A nanobody against a glyoxalase-like domain-containing protein

The starting design is a 124-residue nanobody (VHH), modelled with its three CDR loops and part of its framework lying against a helix and the neighbouring strand of its target, a glyoxalase-like domain-containing protein from the Terrabacteria group.

Target sequence: MELVFVLDCRAPDTLADFWAAALGYERGVFDPPYVKLTDPSGNGPPLLLQRVPEPKTVKNRMHLDLRVADMDAELARVGGLGATVVRGPFVDDGWPTTVLADPEGNEFCVIVPPGEENP

Starting design: QVQLVESGGGMVQPGGSLRLSCAASGFTVGDVAMSWVRRAPGKGPEWVSTITRGRGKPSYADSVKGRFTISRDNAKNTLYLQMNSLKPEDTALYYCTAVLYPYDYGSGGSSTYWGQGTQVTVSS

Predicted complex (target, then binder):
């Protein structure tokens, strides 16, 4: 069995540039309706972007968490790539947490494991 | 209200140097984390460097480590990128960016602000 995450979106060719840069993944060519993103290390699951006709109208009920050591640095990095802050920062069960949206409004989080916050 | 204006780009030979500036208004550069991002022709955004708020911890993409230095001057409210040992693959439109939390600066709109960019061209 191979696990693959699929993100439905409006413009996979454009959105792939954001997620490839944010995750450090390699994007494939646009093979309509798909763009596949793969972790060059081979450790992370592929992310498949799939074009769908329906718009996003409600909050996504599945989202990625980016676990990092430095909240401030990561927010600046992904923000520069095209992410926007939706809510936060706040502490969730001892985890500093910020909710962001990708360029199409799909929610994801940046979180810091407790005791990992770094100078 | 919030505005970022980049300058200092230009044409330079491989091995040369440039210093980019990003003049900020509507917030104090030391109060937010700021980044440089570049976009080569026909390509998506590539993160280059970030400096965090306060003491200002710098970080860099592997492709520019040892060659580029991010800094800021709080008195001039300006962010800088010193680029040394430039290579043809550094050719891109360079933007500075700032992320303001919604309830601080961006509560009336965007949390992320971008300048118009400054072109850097490295060619022999």
């Amino acid at each position: 069995m191979e696990l693959v995450f699929v993100l439905d979106c409006r413009a996979p060719d454009t959105l792939a540039d954001f997620w490839a840069a944010a995750l450090g993944y390699e994007r494939g060519v646009f093979d309509p309706p798909y763009v596949k993103l793969t972790d060059p290390s081979g450790n992370g699951p592929p992310l498949l972007l799939q074009r769908v006709p329906e718009p996003k109208t409600v909050k996504n009920r599945m989202h990625l968490d980016l676990r990092v050591a430095d909240m401030d640095a990561e927010l600046a990095r992904v923000g520069g790539l095209g992410a926007t802050v939706v809510r936060g920062p706040f502490v969730d069960d001892g985890w500093p947490t910020t909710v962001l949206a990708d360029p199409e409004g799909n929610e994801f989080c940046v979180i810091v494991p407790p005791g990992e916050e770094n100078p | 209200q919030v505005q970022l204006v980049e300058s200092g780009g230009g044409m330079v030979q491989p091995g040369g140097s440039l210093r980019l500036s990003c003049a900020a208004s509507g917030f104090t550069v030391g109060d937010v984390a700021m980044s440089w991002v570049r976009r080569a022709p026909g390509k998506g955004p590539e993160w280059v460097s970030t400096i965090t708020r306060g003491r200002g911890k710098p970080s860099y993409a592997d492709s520019v480590k040892g060659r580029f230095t991010i800094s800021r001057d709080n008195a001039k409210n300006t962010l800088y990128l010193q680029m040394n040992s430039l290579k043809p693959e550094d050719t891109a439109l360079y933007y500075c960016t700032a992320v303001l939390y919604p309830y601080d600066y961006g509560s009336g709109g965007s949390s992320t602000y971008w300048g118009q960019g400054t072109q850097v061209t490295v060619s022999s």

All structures and effects on binding here are computational judgements from a structure prediction model, not measurements. Numbering is sequential along each chain and follows no antibody scheme.

Binder Ala33, Thr52 and Arg53 gather around target Asp72 at one end of the helix, and binder Ser35 meets its middle at target Ala76. Farther along, binder Val37, Pro45, Trp47, Thr97, Thr112 and Trp114 cover the stretch from target Arg77 to Ala83. In CDR3, Pro102 and Ser111 rest on the target's strand at Val85, and Tyr101 lies against target Leu75 and Pro89. Each candidate is made from the best design so far and compared with it.

The first candidate, R53N in CDR2, is predicted to be very harmful. Binder Arg53 packs against target Asp72, forms a salt bridge with it and hydrogen bonds to it through the backbone. With asparagine, the nanobody cannot be placed reliably. A short, neutral amide cannot replace the charge pair, which is the likely cause. The starting design stays.

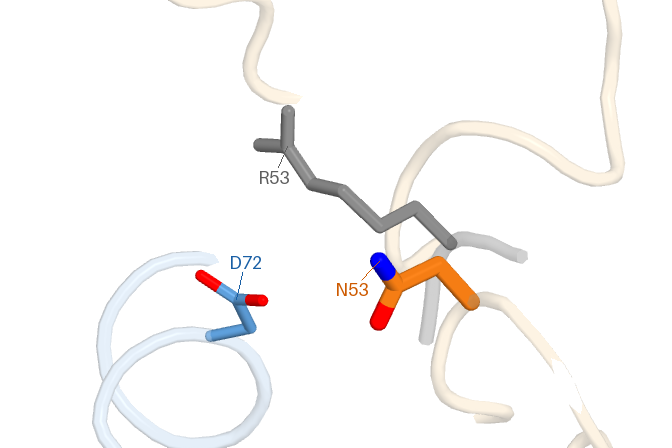
R53N beside target Asp72, with the old side chain in gray, the new one in orange and target residues in blue. Only one of the repeated predictions is pictured each time, with dashes for its possible hydrogen bonds; some don't hold up in repeat predictions, and the text doesn't count them.

With R53A and V99L together, predicted binding is greatly reduced. Alanine removes the charge facing target Asp72, while leucine enlarges a CDR3 residue that only grazes target Leu75, Ala76, Gly79 and Val85. No dependable complex emerges. Given the previous candidate, losing the arginine may be explanation enough, so V99L cannot be judged.

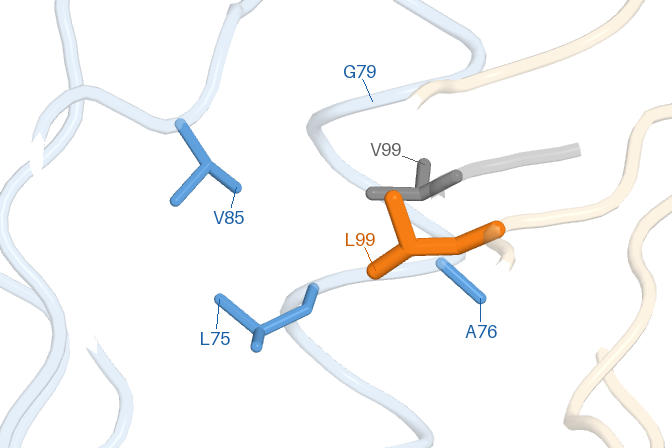
V99L among target Leu75, Ala76, Gly79 and Val85.

The CDR3 pair T97L and Y101W is predicted to be strongly harmful. Binder Thr97 sits against target Gly80, and binder Tyr101 against target Leu75 and Pro89; after the mutations, the binding arrangement is uncertain. Both replacements are larger, and a glycine lets a partner come very close to a helix, so crowding is plausible, though either mutation could be responsible.

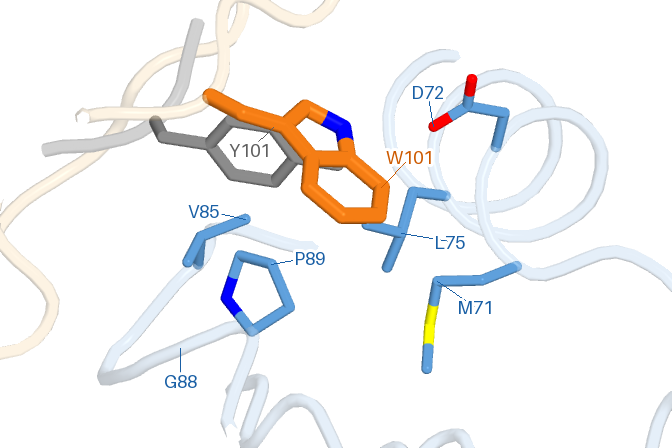
Y101W with target Met71, Asp72, Leu75, Val85, Gly88 and Pro89.

Combining S35H with S111L sharply reduces predicted binding. Both binder serines hydrogen bond to the target's backbone, Ser35 at Ala76 and Ser111 at Val85. Leucine has no hydroxyl to offer, and histidine needs much more room than serine. Those are reasonable suspects, but the candidate gives no trustworthy structure in which to check them.

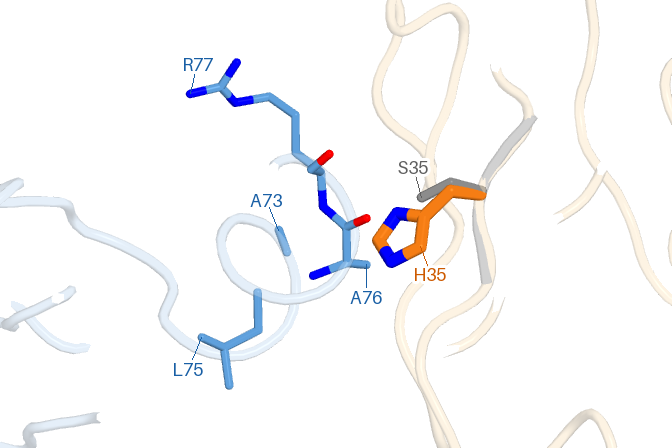
S35H, laid onto the earlier design's pose, with target Ala73, Leu75, Ala76 and Arg77.

A candidate carrying S35Y and Y101L has much reduced predicted binding. A large aromatic ring replaces the serine next to target Ala76, a smaller aliphatic group replaces the tyrosine on target Leu75 and Pro89, and the model finds no convincing fit. This pair alone cannot show which mutation is at fault.

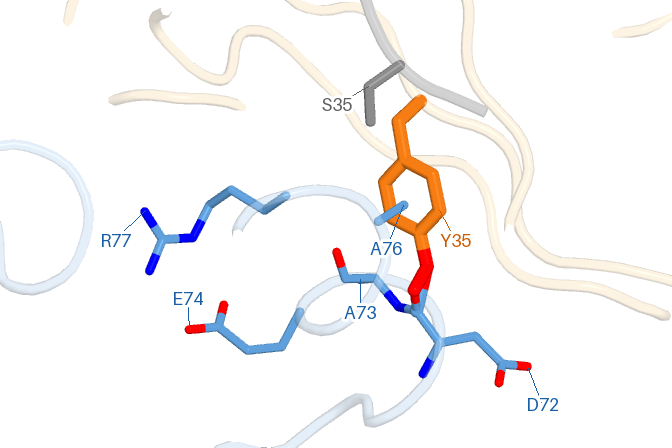
S35Y near target Asp72, Ala73, Glu74, Ala76 and Arg77.

A33G with Y101L is predicted to be harmless, leaving binding about unchanged. Binder Gly33 gives up alanine's packing against target Asp72 and just brushes Ala76, while binder Leu101 keeps target Pro89 but loses Leu75. Elsewhere, binder Lys57 gains a salt bridge to target Asp70, and binder Val99 settles against target Ala76. Since leucine is tolerated here, S35Y probably caused the previous loss. With no clear gain, the starting design remains the best design so far.

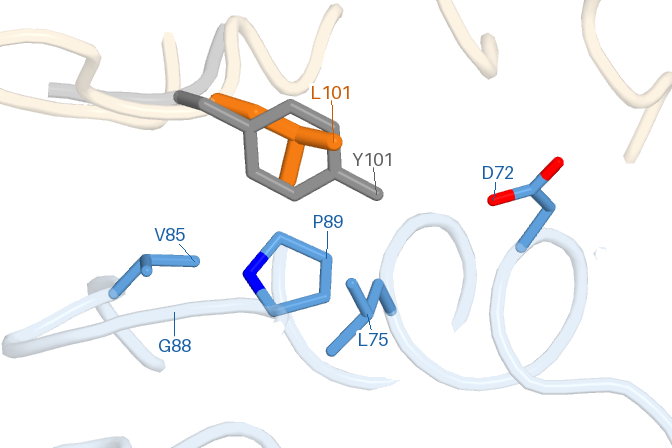
Y101L with target Asp72, Leu75, Val85, Gly88 and Pro89.

In CDR2, T50F plus K57L is predicted to be very harmful. The original contacts are light: binder Thr50 skims target Ala73, Ala76 and Arg77, and binder Lys57 skims target Asp70, Asn118 and Pro119. The candidate has no reliable placement. Phenylalanine may not fit so near the helix, and leucine removes a positive charge near an aspartate, but such faint contacts do not settle the cause.

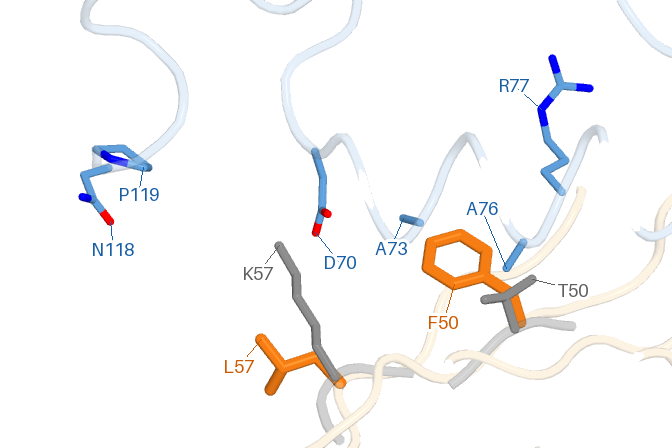
T50F and K57L with target Asp70, Ala73, Ala76, Arg77, Asn118 and Pro119.

Predicted binding is reduced by Y101R. Binder Arg101 still lies against target Leu75 and Pro89 and even adds a salt bridge to Asp72, but binder Ser111 loses its packing against target Val85. The new charge pair may be worth little, since binder Arg53 already serves that aspartate, and a charged group is costly to hold beside a nonpolar patch. The mutation is dropped.

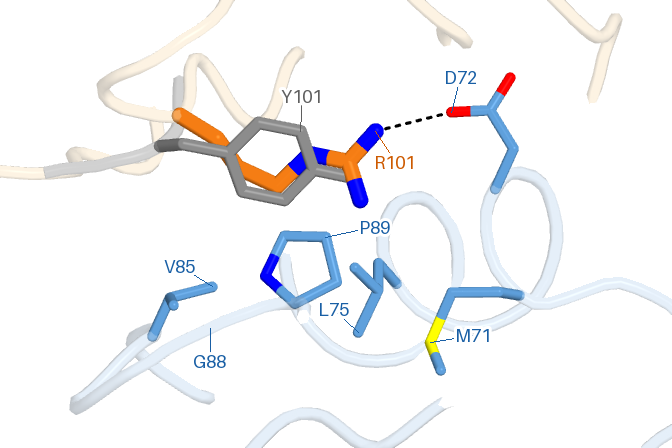
Y101R with target Met71, Asp72, Leu75, Val85, Gly88 and Pro89.

A33W, in CDR1, is predicted to be severely harmful. The methyl group of binder Ala33 fits against target Asp72, and with tryptophan no credible complex is found. Most likely the space between CDR1 and the helix is too narrow for an indole ring.

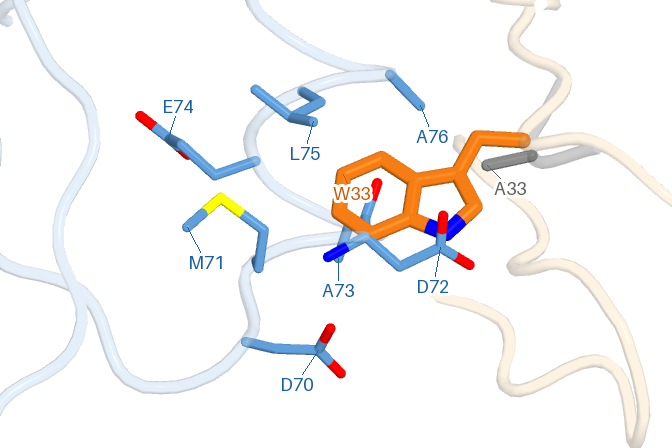
A33W, laid onto the earlier design's pose, with target residues Asp70 through Ala76.

When K57Q, T97V, Y103F and T112S are made together, predicted binding is greatly reduced. Beforehand, binder Thr97 touches target Gly80, and binder Thr112 packs against target Gly79 and hydrogen bonds to the backbone of Ala83. Binder Lys57 makes only glancing contact and Tyr103 none that lasts. Afterwards, the nanobody's position is unresolved. Each mutation looks mild, but the threonines may need both their methyl and their hydroxyl groups; the effects cannot be separated.

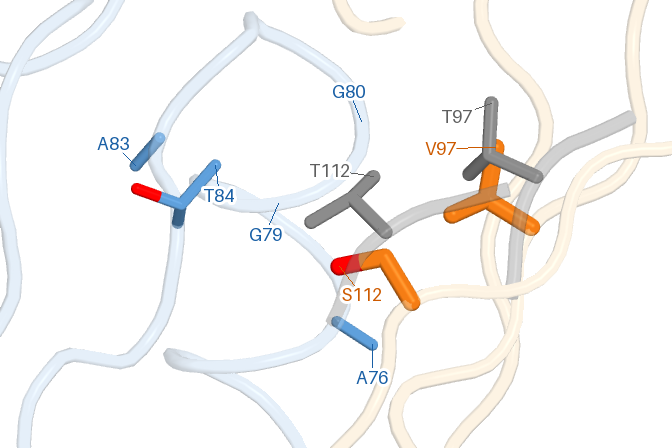
T112S and T97V with target Ala76, Gly79, Gly80, Ala83 and Thr84.

Y101L on its own is predicted to be helpful. Where the tyrosine lies against target Leu75 and Pro89, leucine contacts Val85 and Pro89, and its compact, branched side chain seems to suit this nonpolar patch better. The result also suggests that A33G cancelled the benefit in the earlier pairing. This candidate becomes the best design so far.

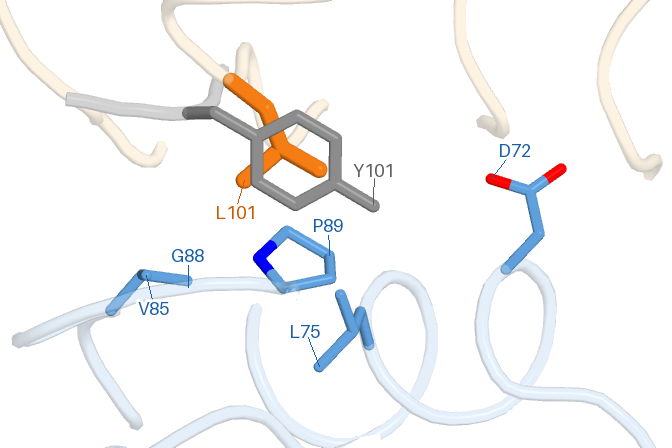
Y101L beside target Asp72, Leu75, Val85, Gly88 and Pro89.

The set S35G, T52L, R53T and Y103L is predicted to be highly harmful. Binder Gly35 and Thr53 lose the bonds to target Ala76 and Asp72, binder Leu52 touches target Asp72 as well as Ala73, and position 103 stays out of contact. The nanobody shifts: its Ala33, Val37 and Pro45 come off target Asp72, Gly80 and Leu81, while its Val99, Tyr105 and Ser110 pick up target Gly79, Pro89 and Val85. The new contacts apparently cannot replace the original hold on the helix, and none of these mutations is kept.

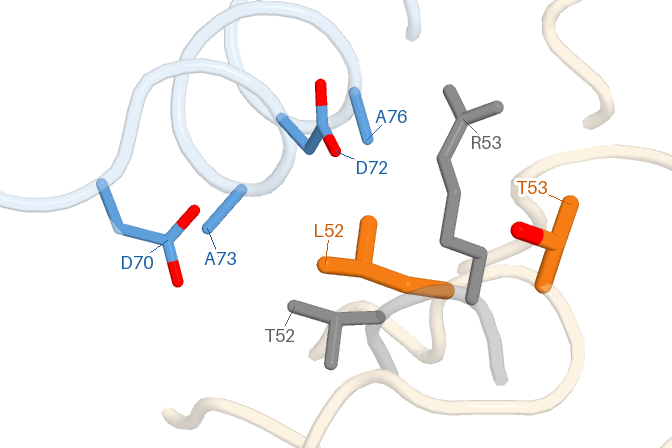
T52L and R53T with target Asp70, Asp72, Ala73 and Ala76.

S35W alone leaves predicted binding much reduced. The hydroxyl that bonds to the backbone of target Ala76 is gone, and the nanobody no longer docks convincingly. Together with the histidine and tyrosine candidates, this suggests that binder position 35 is too close to the helix to take a ring.

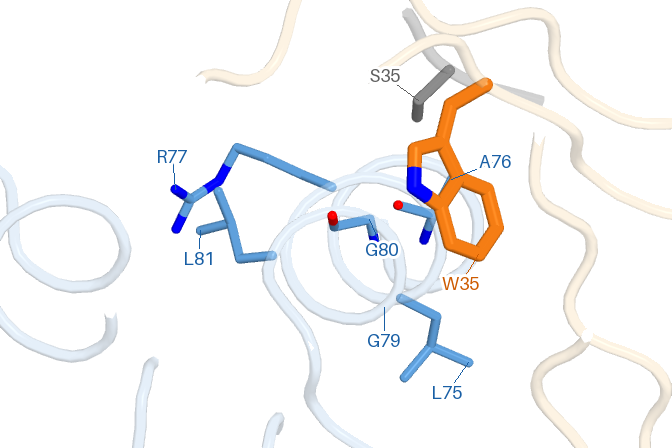
S35W with target Leu75, Ala76, Arg77, Gly79, Gly80 and Leu81.

With G109P and S110G in CDR3, predicted binding is improved. Binder Pro109 reaches target Val86, where glycine had no lasting contact, and binder Gly110 trades serine's packing against target Val85 for a hydrogen bond between the two backbones. Binder Tyr105 also comes to rest on target Pro89. Proline restricts a loop and glycine permits unusual turns, so the pair may shape CDR3 to the strand. Both are carried forward.

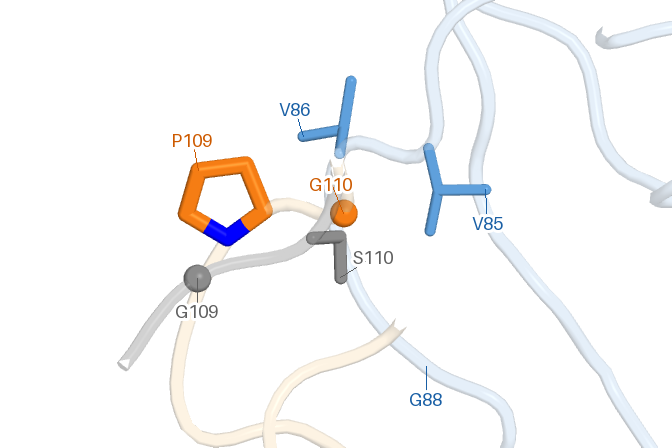
S110G and G109P with target Val85, Val86 and Gly88.

P58I with Y105V is predicted to be harmful. Binder position 58 has no stable target contact either way, and Val105 loses the tyrosine's contact with target Pro89. Binder Thr50 and Pro109 also lose their packing against target Ala73 and Val86, although binder Lys57 gains a salt bridge to target Asp70. The cost could come from the missing ring or from a CDR2 loosened by removing proline. The candidate is set aside.

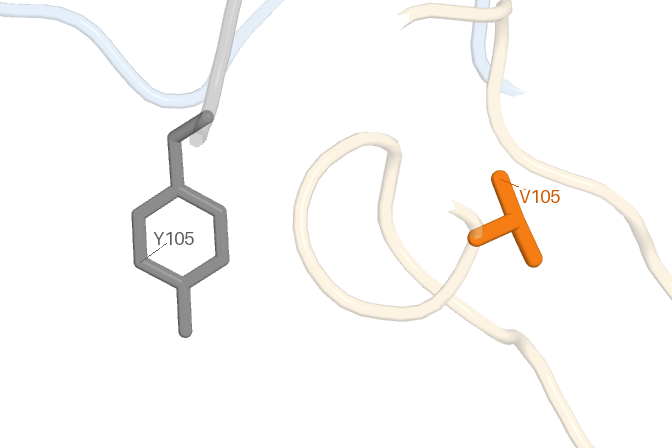
Y105V, with the old binder laid onto the new pose and no target residue near enough to draw.

Together, R55E, Y103S, Y105V and G110N improve predicted binding. None of the new residues touches the target consistently. Binder positions 105 and 109 lose their packing against target Pro89 and Val86, and position 110 loses its backbone bond to target Val85. In exchange, binder Ser111 packs against target Val85 and hydrogen bonds to its backbone, and binder Trp114 meets target Gly80. The benefit may be an indirect resettling of CDR3, but the contacts do not identify a responsible mutation. All four are kept.

This candidate is the best design overall, with predicted binding greatly improved over the start and a confidently modelled interface. Relative to the starting design, it carries R55E, Y101L, Y103S, Y105V, G109P and S110N.

Final design: QVQLVESGGGMVQPGGSLRLSCAASGFTVGDVAMSWVRRAPGKGPEWVSTITRGEGKPSYADSVKGRFTISRDNAKNTLYLQMNSLKPEDTALYYCTAVLLPSDVGSGPNSTYWGQGTQVTVSS

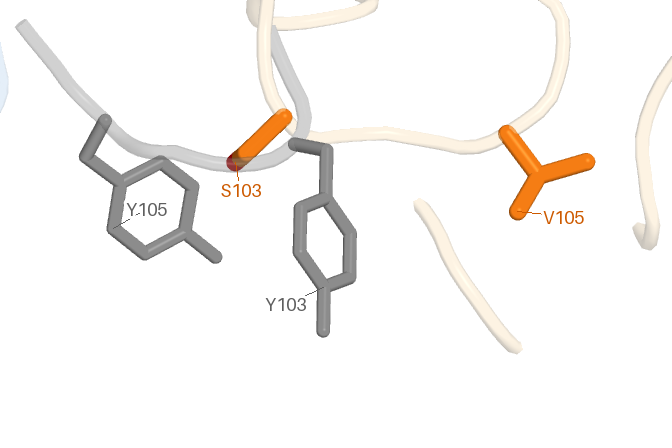
Y105V and Y103S, with the old binder laid onto the new pose and no target residue near enough to draw.



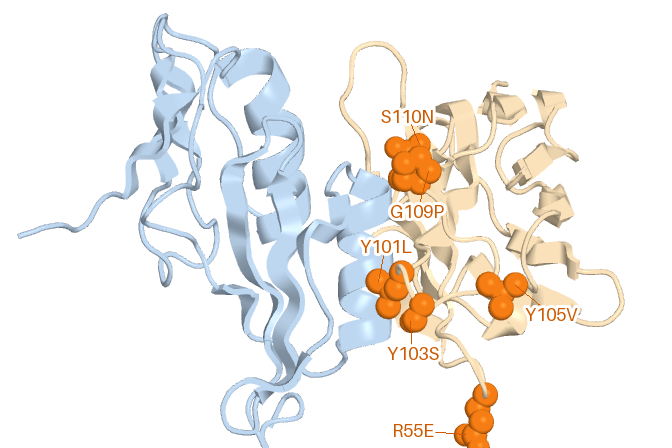
The whole final complex, with the target in pale blue, the binder in pale orange and side chains that differ from the start as orange spheres.

Against this target, the predictions favor a binder that fits closely along the helix and reaches onto the strand. At one end, that means arginine at binder position 53 to pair with target Asp72, with alanine beside it at binder position 33. Small hydroxyl side chains at binder positions 35, 111 and 112 bond to the target's backbone at Ala76, Val85 and Ala83, while binder Val37, Pro45, Trp47, Thr97 and Trp114 cover target Arg77, Gly80 and Leu81. For the nonpolar patch at target Val85 and Pro89, leucine at binder position 101 is favored over tyrosine or arginine, and it is the only predicted gain traced to a single mutation.

The predictions leave room for change at binder positions 55, 103, 105, 109 and 110, though these were only varied in combinations. They argue against replacing binder Arg53, putting rings at binder positions 33 or 35, or assuming that an extra salt bridge will make up for lost packing.